Designing a minibinder against very short patch repair endonuclease

The target, bacterial very short patch repair endonuclease: MTDVVSSEKRSQMMSGIRSKNTGPEMIVRRELHARGFRYRLHAKELPGKPDLVFPRYRCVVMVHGCFWHGHDCHLFKLPGTRVDFWLAKINRNRQRDIEVREALQAQSWRVLEVWECDLRASKKFGYIPLVDRIENWICAEGT

The starting minibinder, 85 residues long: MDFSDFKTLDEAYDYFERNYPHFADILTREAVDELGFTLDELIAFIEFLAAYFERYEDVDNPDEISKDEVLYALRDFLKHFDGDY

Backbone model:
Amino acid sequence: MTDVVSSEKRSQMMSGIRSKNTGPEMIVRRELHARGFRYRLHAKELPGKPDLVFPRYRCVVMVHGCFWHGHDCHLFKLPGTRVDFWLAKINRNRQRDIEVREALQAQSWRVLEVWECDLRASKKFGYIPLVDRIENWICAEGT
Amino acid sequence: MDFSDFKTLDEAYDYFERNYPHFADILTREAVDELGFTLDELIAFIEFLAAYFERYEDVDNPDEISKDEVLYALRDFLKHFDGDY
Repeated sequence: MTDVVSSEKRSQMMSGIRSKNTGPEMIVRRELHARGFRYRLHAKELPGKPDLVFPRYRCVVMVHGCFWHGHDCHLFKLPGTRVDFWLAKINRNRQRDIEVREALQAQSWRVLEVWECDLRASKKFGYIPLVDRIENWICAEGT
Repeated sequence: MDFSDFKTLDEAYDYFERNYPHFADILTREAVDELGFTLDELIAFIEFLAAYFERYEDVDNPDEISKDEVLYALRDFLKHFDGDY
């Protein structure tokens, strides 16, 4: 009961803390759109509310922060205190990611994960390689 | 530093404001109250930020972080801290 009300109140309060966009993610979205892809954002009716939904290709793209999703990369570093506390939170998120992927796949969605480390590397080296990889994946329907 | 030694939200916020001023410009004391931050949540955010600045060479200075990056980190924390998304 209180958790449901708390979540709704927190969502309402977040309206006062605006975030225009994450520059890298927006650039990737704009490039895909310019290439002719059409997508829905944050489809609430799908498991995990995927960041990008491409109905024509029956696929979704999930944009994951490397810290919260425990990605094995240089951007994953646990806080120096309360390590067991933080590992428990990260492992719960990893388990949810597995459940979401399985639920989406059970509904015949293909799932691609795009990681924060890829986005930040693209800011440094250019976005075309990342967008090329995403396009190739979207279009590579198990031929 | 063991941030779990803070005993009150005011103590934790004073540390947060001093060390992460660009975050405190957005997550003001009033916003912390309106969002219903508990002491545990603010401590966790401080722990998250300390690790954040150790893992990003491009943003390893809390005094030079952009507003867009601040908003991203804040929303990312609030979205994921309880495991909901």

The site on the target included a helical stretch bearing Arg10, Met13, Met14 and Ile17, a loop running through Phe67, Trp68, Pro79 and Arg82, and further helical residues such as Trp86, Glu116 and Arg120. Nothing was measured in a lab: every structure and outcome was a computational prediction. Each design was made by changing the best binder so far, called the template.

1. Under leucine in place of Glu47, tyrosine in place of Phe81 and arginine in place of Tyr85, predicted affinity moved downward. Glu47 had hydrogen-bonded to target Thr81 and Trp86 and formed a salt bridge with Arg82, none of which a leucine side chain can do. Tyr81 lost packing against target Trp68 and Trp86, and Arg85 left target Arg96 and Asp97. Any of these losses could have mattered.

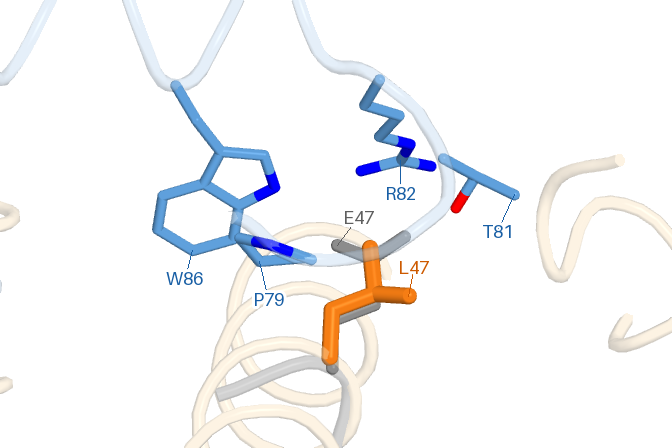
Leucine (orange) in place of Glu47 (gray), with target Pro79, Thr81, Arg82 and Trp86 in blue. In every panel, a dashed line is a polar contact in that particular model; the discussion ignores those that don't recur across predictions.

2. With isoleucine in place of Arg55 and histidine in place of Tyr85, modelled affinity was lower than the template's. Isoleucine still lay against target Leu75 but could not donate arginine's hydrogen bond to its backbone. His85 found no lasting partner, whereas tyrosine had reached target Arg96 and Asp97.

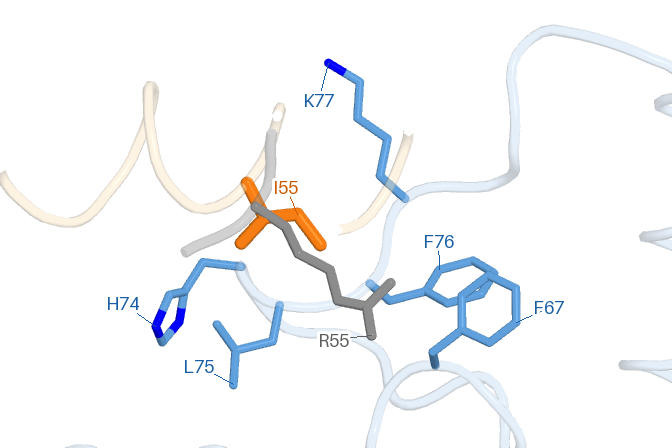
Isoleucine in place of Arg55, with target Phe67, Leu75, Phe76 and Lys77.

3. When methionine in place of Ile43 and leucine in place of Phe48 were introduced, predicted binding declined. Position 43 had little contact to lose. Phe48 had nestled among target Phe67, Trp68 and Trp86, and the smaller leucine missed Trp86, suggesting that a ring suited this aromatic cluster better.

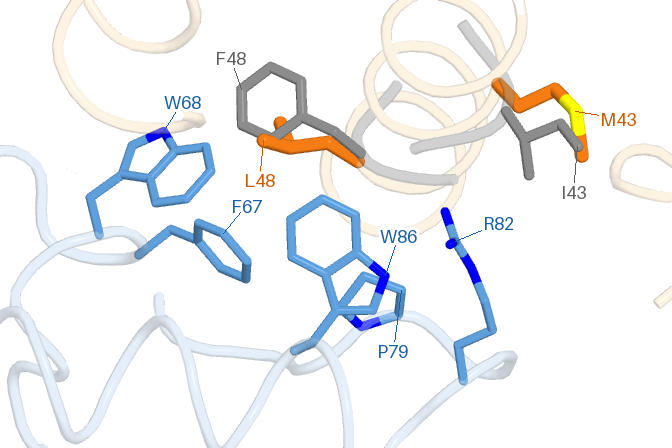
Leucine in place of Phe48 and methionine in place of Ile43, with target Phe67, Trp68, Arg82 and Trp86.

4. Under tyrosine in place of Ile43, computed affinity did not move appreciably. The ring rested against target Arg82, which isoleucine had only grazed, but binder Tyr85 lost its hydrogen bond to target Asp97. The change was not kept.

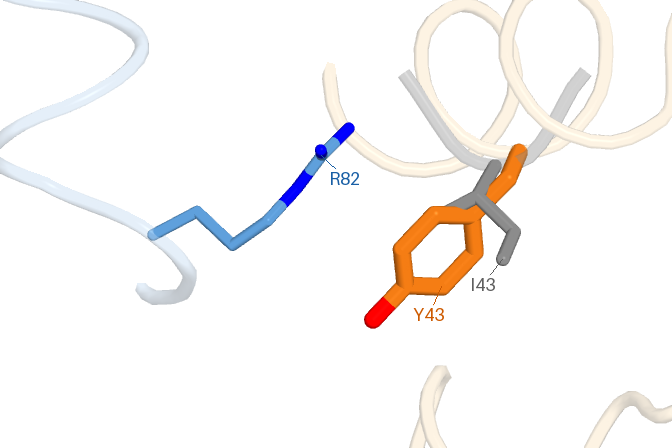
Tyrosine in place of Ile43, with target Arg82.

5. The design with tyrosine in place of Leu35, glutamate in place of Asp40 and leucine in place of Glu54 had about the same predicted affinity as the template, which stayed. Tyrosine preserved the contact with target Met13. Salt bridges from positions 40 and 54 to target Arg82 and Lys77 disappeared, so those pairs perhaps contributed little.

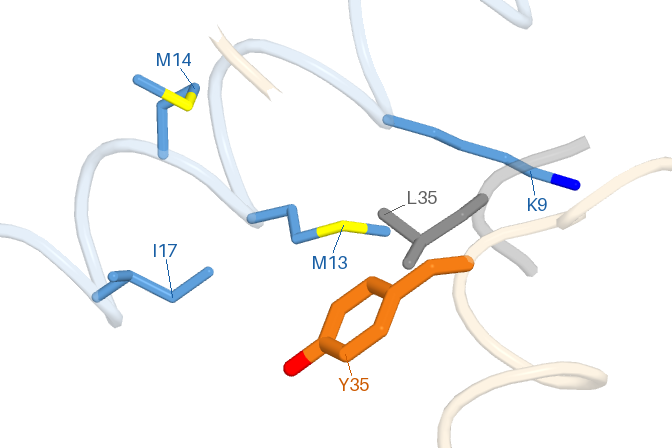
Tyrosine in place of Leu35, with target Lys9, Met13, Met14 and Ile17.

6. When valine in place of Ala51 and leucine in place of Tyr56 were introduced, predicted binding improved, and both entered the template. Valine offered target Pro79 more nonpolar surface than alanine had, a plausible gain. Leu56 stayed against target Arg120 but gave up tyrosine's contacts with Leu75 and Glu116. Neither change was tried alone.

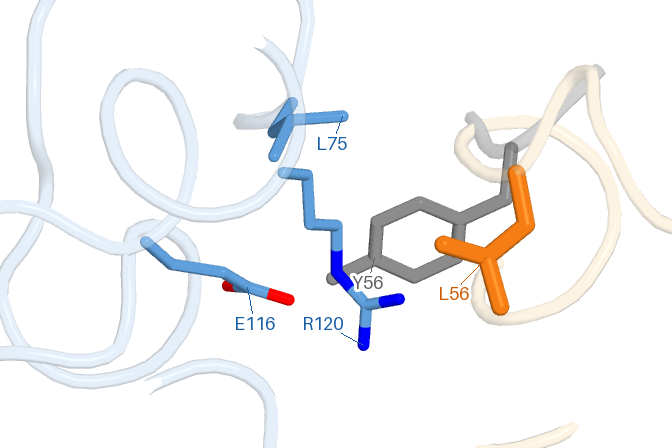
Leucine in place of Tyr56, with target Leu75, Glu116 and Arg120.

7. Under serine in place of Thr8, tyrosine in place of Phe48 and asparagine in place of Asp68, modelled affinity hardly moved, and none was kept. Position 8 made no stable contact, and position 68 only brushed target Thr22. Tyr48 retained target Phe67 and Trp86 and added Trp68, consistent with either ring fitting there.

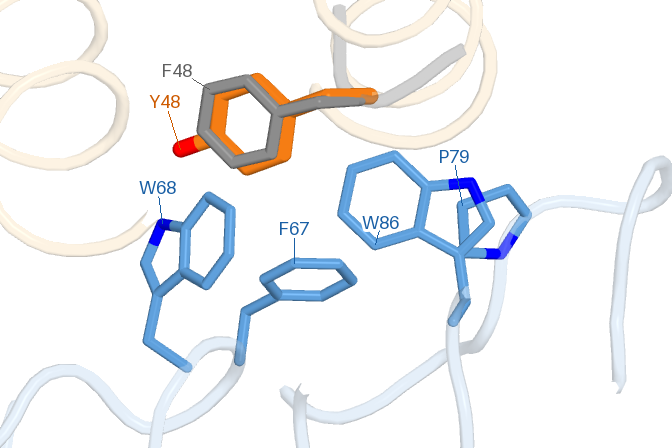
Tyrosine in place of Phe48, with target Phe67, Trp68, Pro79 and Trp86.

8. With glutamate in place of Asp76, predicted affinity was higher, and this design became the template. The longer side chain actually touched target Trp68 less than aspartate had, so its own contacts did not explain the gain. The benefit may have been indirect: binder Tyr52 gained hydrogen bonds to target Glu116 and Arg120, and binder Arg55 no longer sat near the like charge of target Arg120.

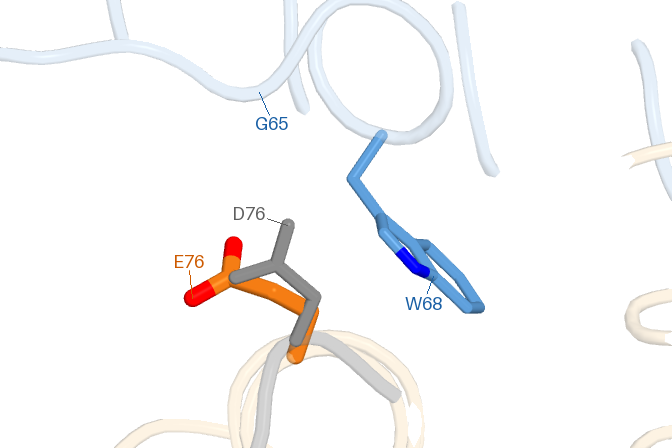
Glutamate in place of Asp76, with target Gly65 and Trp68.

9. When proline in place of Phe37, valine in place of Asp40 and alanine in place of Phe77 were introduced, computed binding declined. Target Arg10 lost both the packing of binder Phe37 and its salt bridge with binder Glu41. Val40 traded a salt bridge with target Arg82 for contact with Phe85, while Ala77 offered target Trp68 much less surface than a ring.

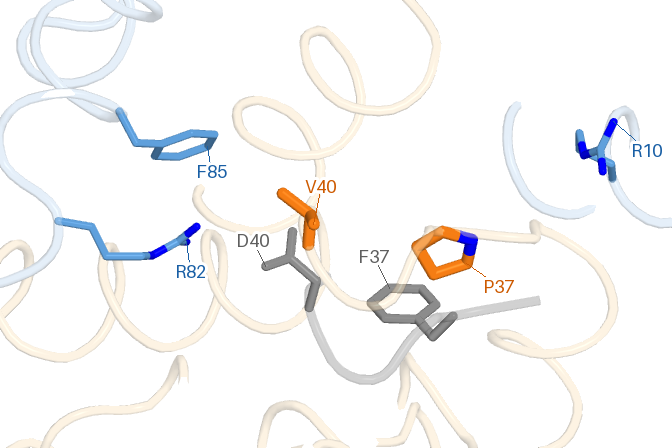
Valine in place of Asp40 and proline in place of Phe37, with target Arg10, Arg82 and Phe85.

10. Under tyrosine in place of Glu47, tyrosine in place of Leu74 and leucine in place of His80, predicted affinity moved sharply downward. The binder could not be placed reliably, so its new contacts were unknown. Possible causes included losing Glu47's polar network, crowding target Ile17 where Leu74 had sat, and removing a polar ring beside target Trp68 and His69.

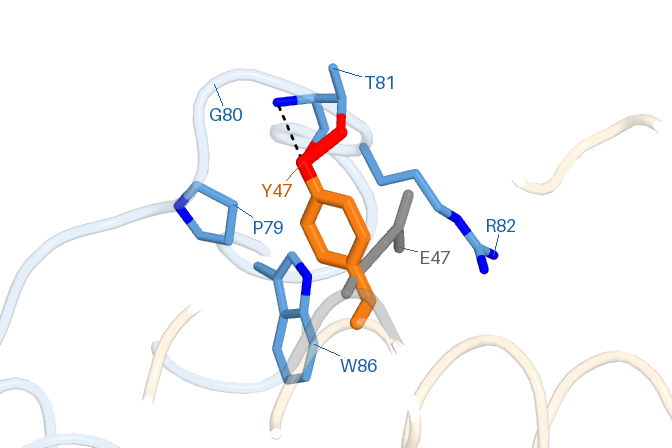
Tyrosine in place of Glu47, with target Pro79, Thr81, Arg82 and Trp86.

11. The design with methionine in place of Ala31 and leucine in place of Arg75 roughly matched the template in modelled affinity and was set aside. Methionine reached target Met13 more fully than alanine had. Binder Leu75 kept target Met14 and Ile17 but lost the salt bridge to Glu25, so added packing may have offset a lost charge pair.

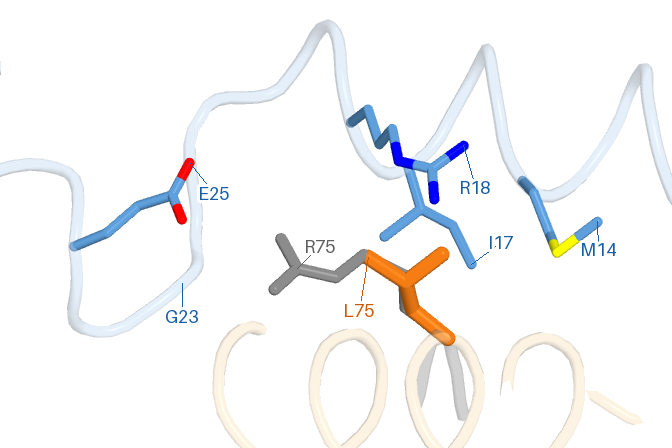
Leucine in place of Arg75, with target Met14, Ile17, Arg18 and Glu25.

12. When alanine in place of Glu34, tyrosine in place of Leu35 and glutamate in place of Asp40 were introduced, predicted binding held about steady, and the template stood. Position 34 remained marginal, Tyr35 covered target Lys9, Arg10 and Met13 as leucine had, and Glu40 preserved the salt bridge with target Arg82.

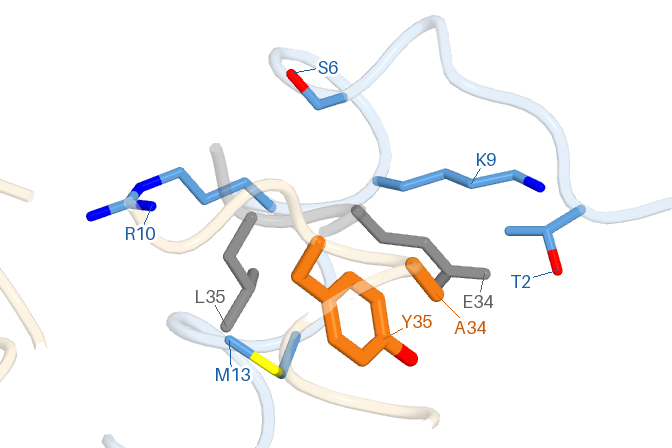
Tyrosine in place of Leu35 and alanine in place of Glu34, with target Ser6, Lys9, Arg10 and Met13.

13. Under serine in place of Ala44, alanine in place of Arg55 and asparagine in place of His80, computed affinity moved upward, and all three were carried forward. Ser44 stayed against target Trp86 and added a hydrogen bond to Arg82. Asn80 kept target Trp68 and gained hydrogen bonds with His69 and, through the backbone, Asn93. Ala55 lost a hydrogen bond to the backbone of target His74 but still met Leu75 and Lys77. The compact polar groups may have helped, though no change was isolated.

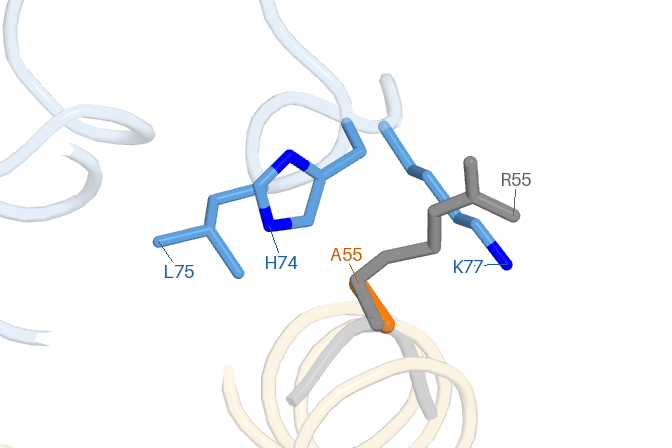
Alanine in place of Arg55, with target His74, Leu75 and Lys77.

14. With lysine in place of Tyr72, predicted affinity was lower than the template's. The ring had lain against target Pro24 and Glu116, whereas lysine held no stable contact despite that nearby acid, and the binder shifted on the target. The broad ring probably helped to seat this helix.

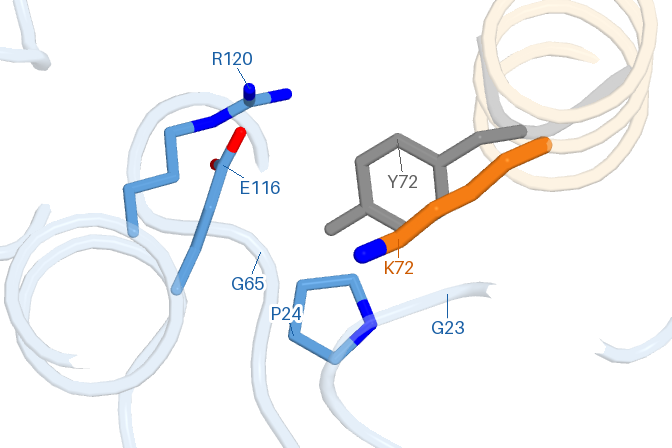
Lysine in place of Tyr72, with target Gly23, Pro24, Glu116 and Arg120.

15. When phenylalanine in place of Val51, histidine in place of Lys79 and tyrosine in place of Asn80 were introduced, modelled binding declined steeply. Phe51 kept target Pro79 but lost Phe67 and Lys77, perhaps being too large for valine's niche. Histidine, usually neutral, lost lysine's salt bridge to target Asp51. Tyr80 still engaged target Trp68 and His69, so its contacts showed no obvious cost.

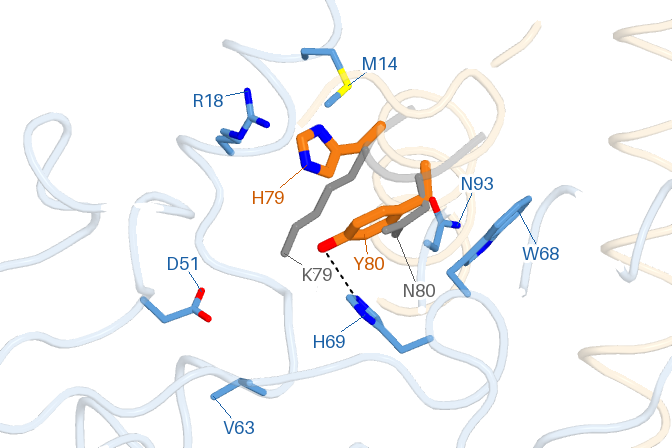
Tyrosine in place of Asn80 and histidine in place of Lys79, with target Asp51, Trp68, His69 and Asn93.

16. Under arginine in place of Glu41, leucine in place of Phe48 and glutamate in place of Asp58, predicted affinity moved downward. Reversing the charge at position 41 removed the salt bridge with target Arg10, Glu58 lost aspartate's bridge to target Lys77, and the binder changed position. Leu48 kept target Phe67 and Trp68, leaving its share of the decline unclear.

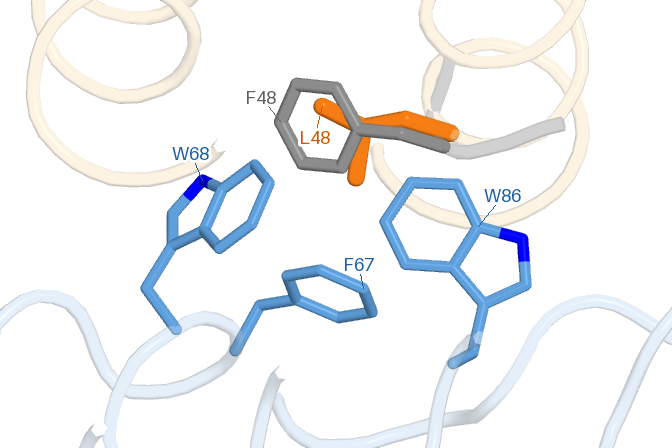
Leucine in place of Phe48, with target Phe67, Trp68 and Trp86.

17. The design with lysine in place of Arg75 and valine in place of Phe81 had lower computed affinity than the template. Lys75 gained a hydrogen bond to the backbone of target Thr22 but lost Met14 and the Glu25 salt bridge. Val81 kept only a backbone hydrogen bond to target Lys89, apparently too small to span Trp68, Phe85 and Trp86 as phenylalanine had.

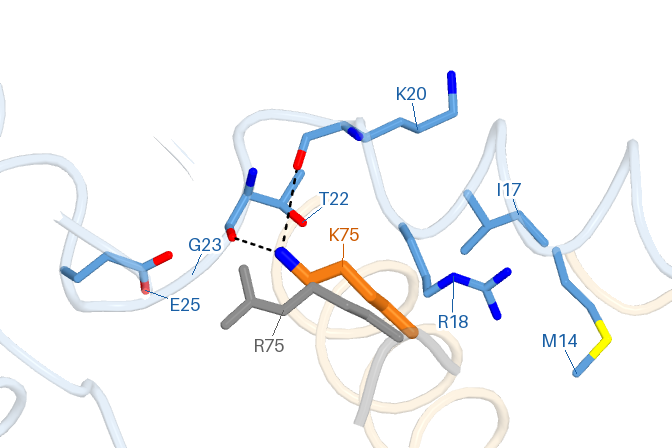
Lysine in place of Arg75, with target Met14, Ile17, Arg18, Thr22 and Glu25.

The best overall was design 13, predicted to bind far better than the start and modelled with a confident interface. It carried Ser44, Val51, Ala55, Leu56, Glu76 and Asn80.

Its sequence: MDFSDFKTLDEAYDYFERNYPHFADILTREAVDELGFTLDELISFIEFLAVYFEALEDVDNPDEISKDEVLYALREFLKNFDGDY

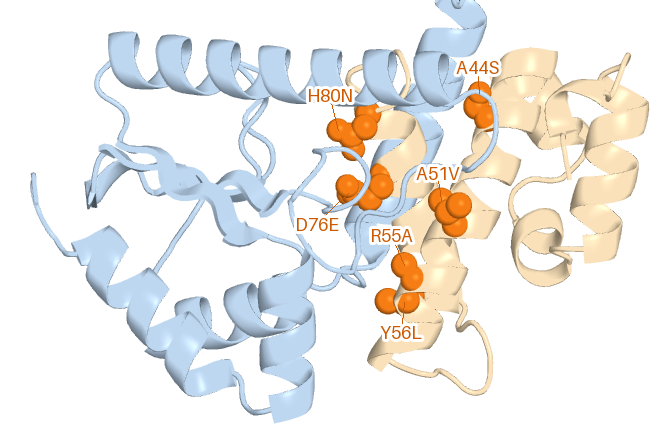
The final complex, with the target pale blue, the binder pale orange and side chains that differ from the start as orange spheres.

Against this target, the predictions favored aromatic binder residues at 48, 77 and 81 around target Phe67, Trp68 and Trp86, and tyrosine at 72 against target Pro24. Moderate nonpolar side chains at 51 and 74 covered target Pro79 and Ile17. Around this core, the favored design matched charges, pairing binder Glu41, Glu47 and Lys79 with target Arg10, Arg82 and Asp51, respectively, and placed small hydrogen-bonding residues at 44 and 80. Glutamate was preferred to aspartate at 76, while positions 35 and 43 tolerated tyrosine.

The predictions argued against shrinking the core rings, removing those three charge pairs, or putting bulky rings at 47, 51 or 74. Only the changes at 43, 72 and 76 were tried singly, so the other preferences remain inferences from changes made together.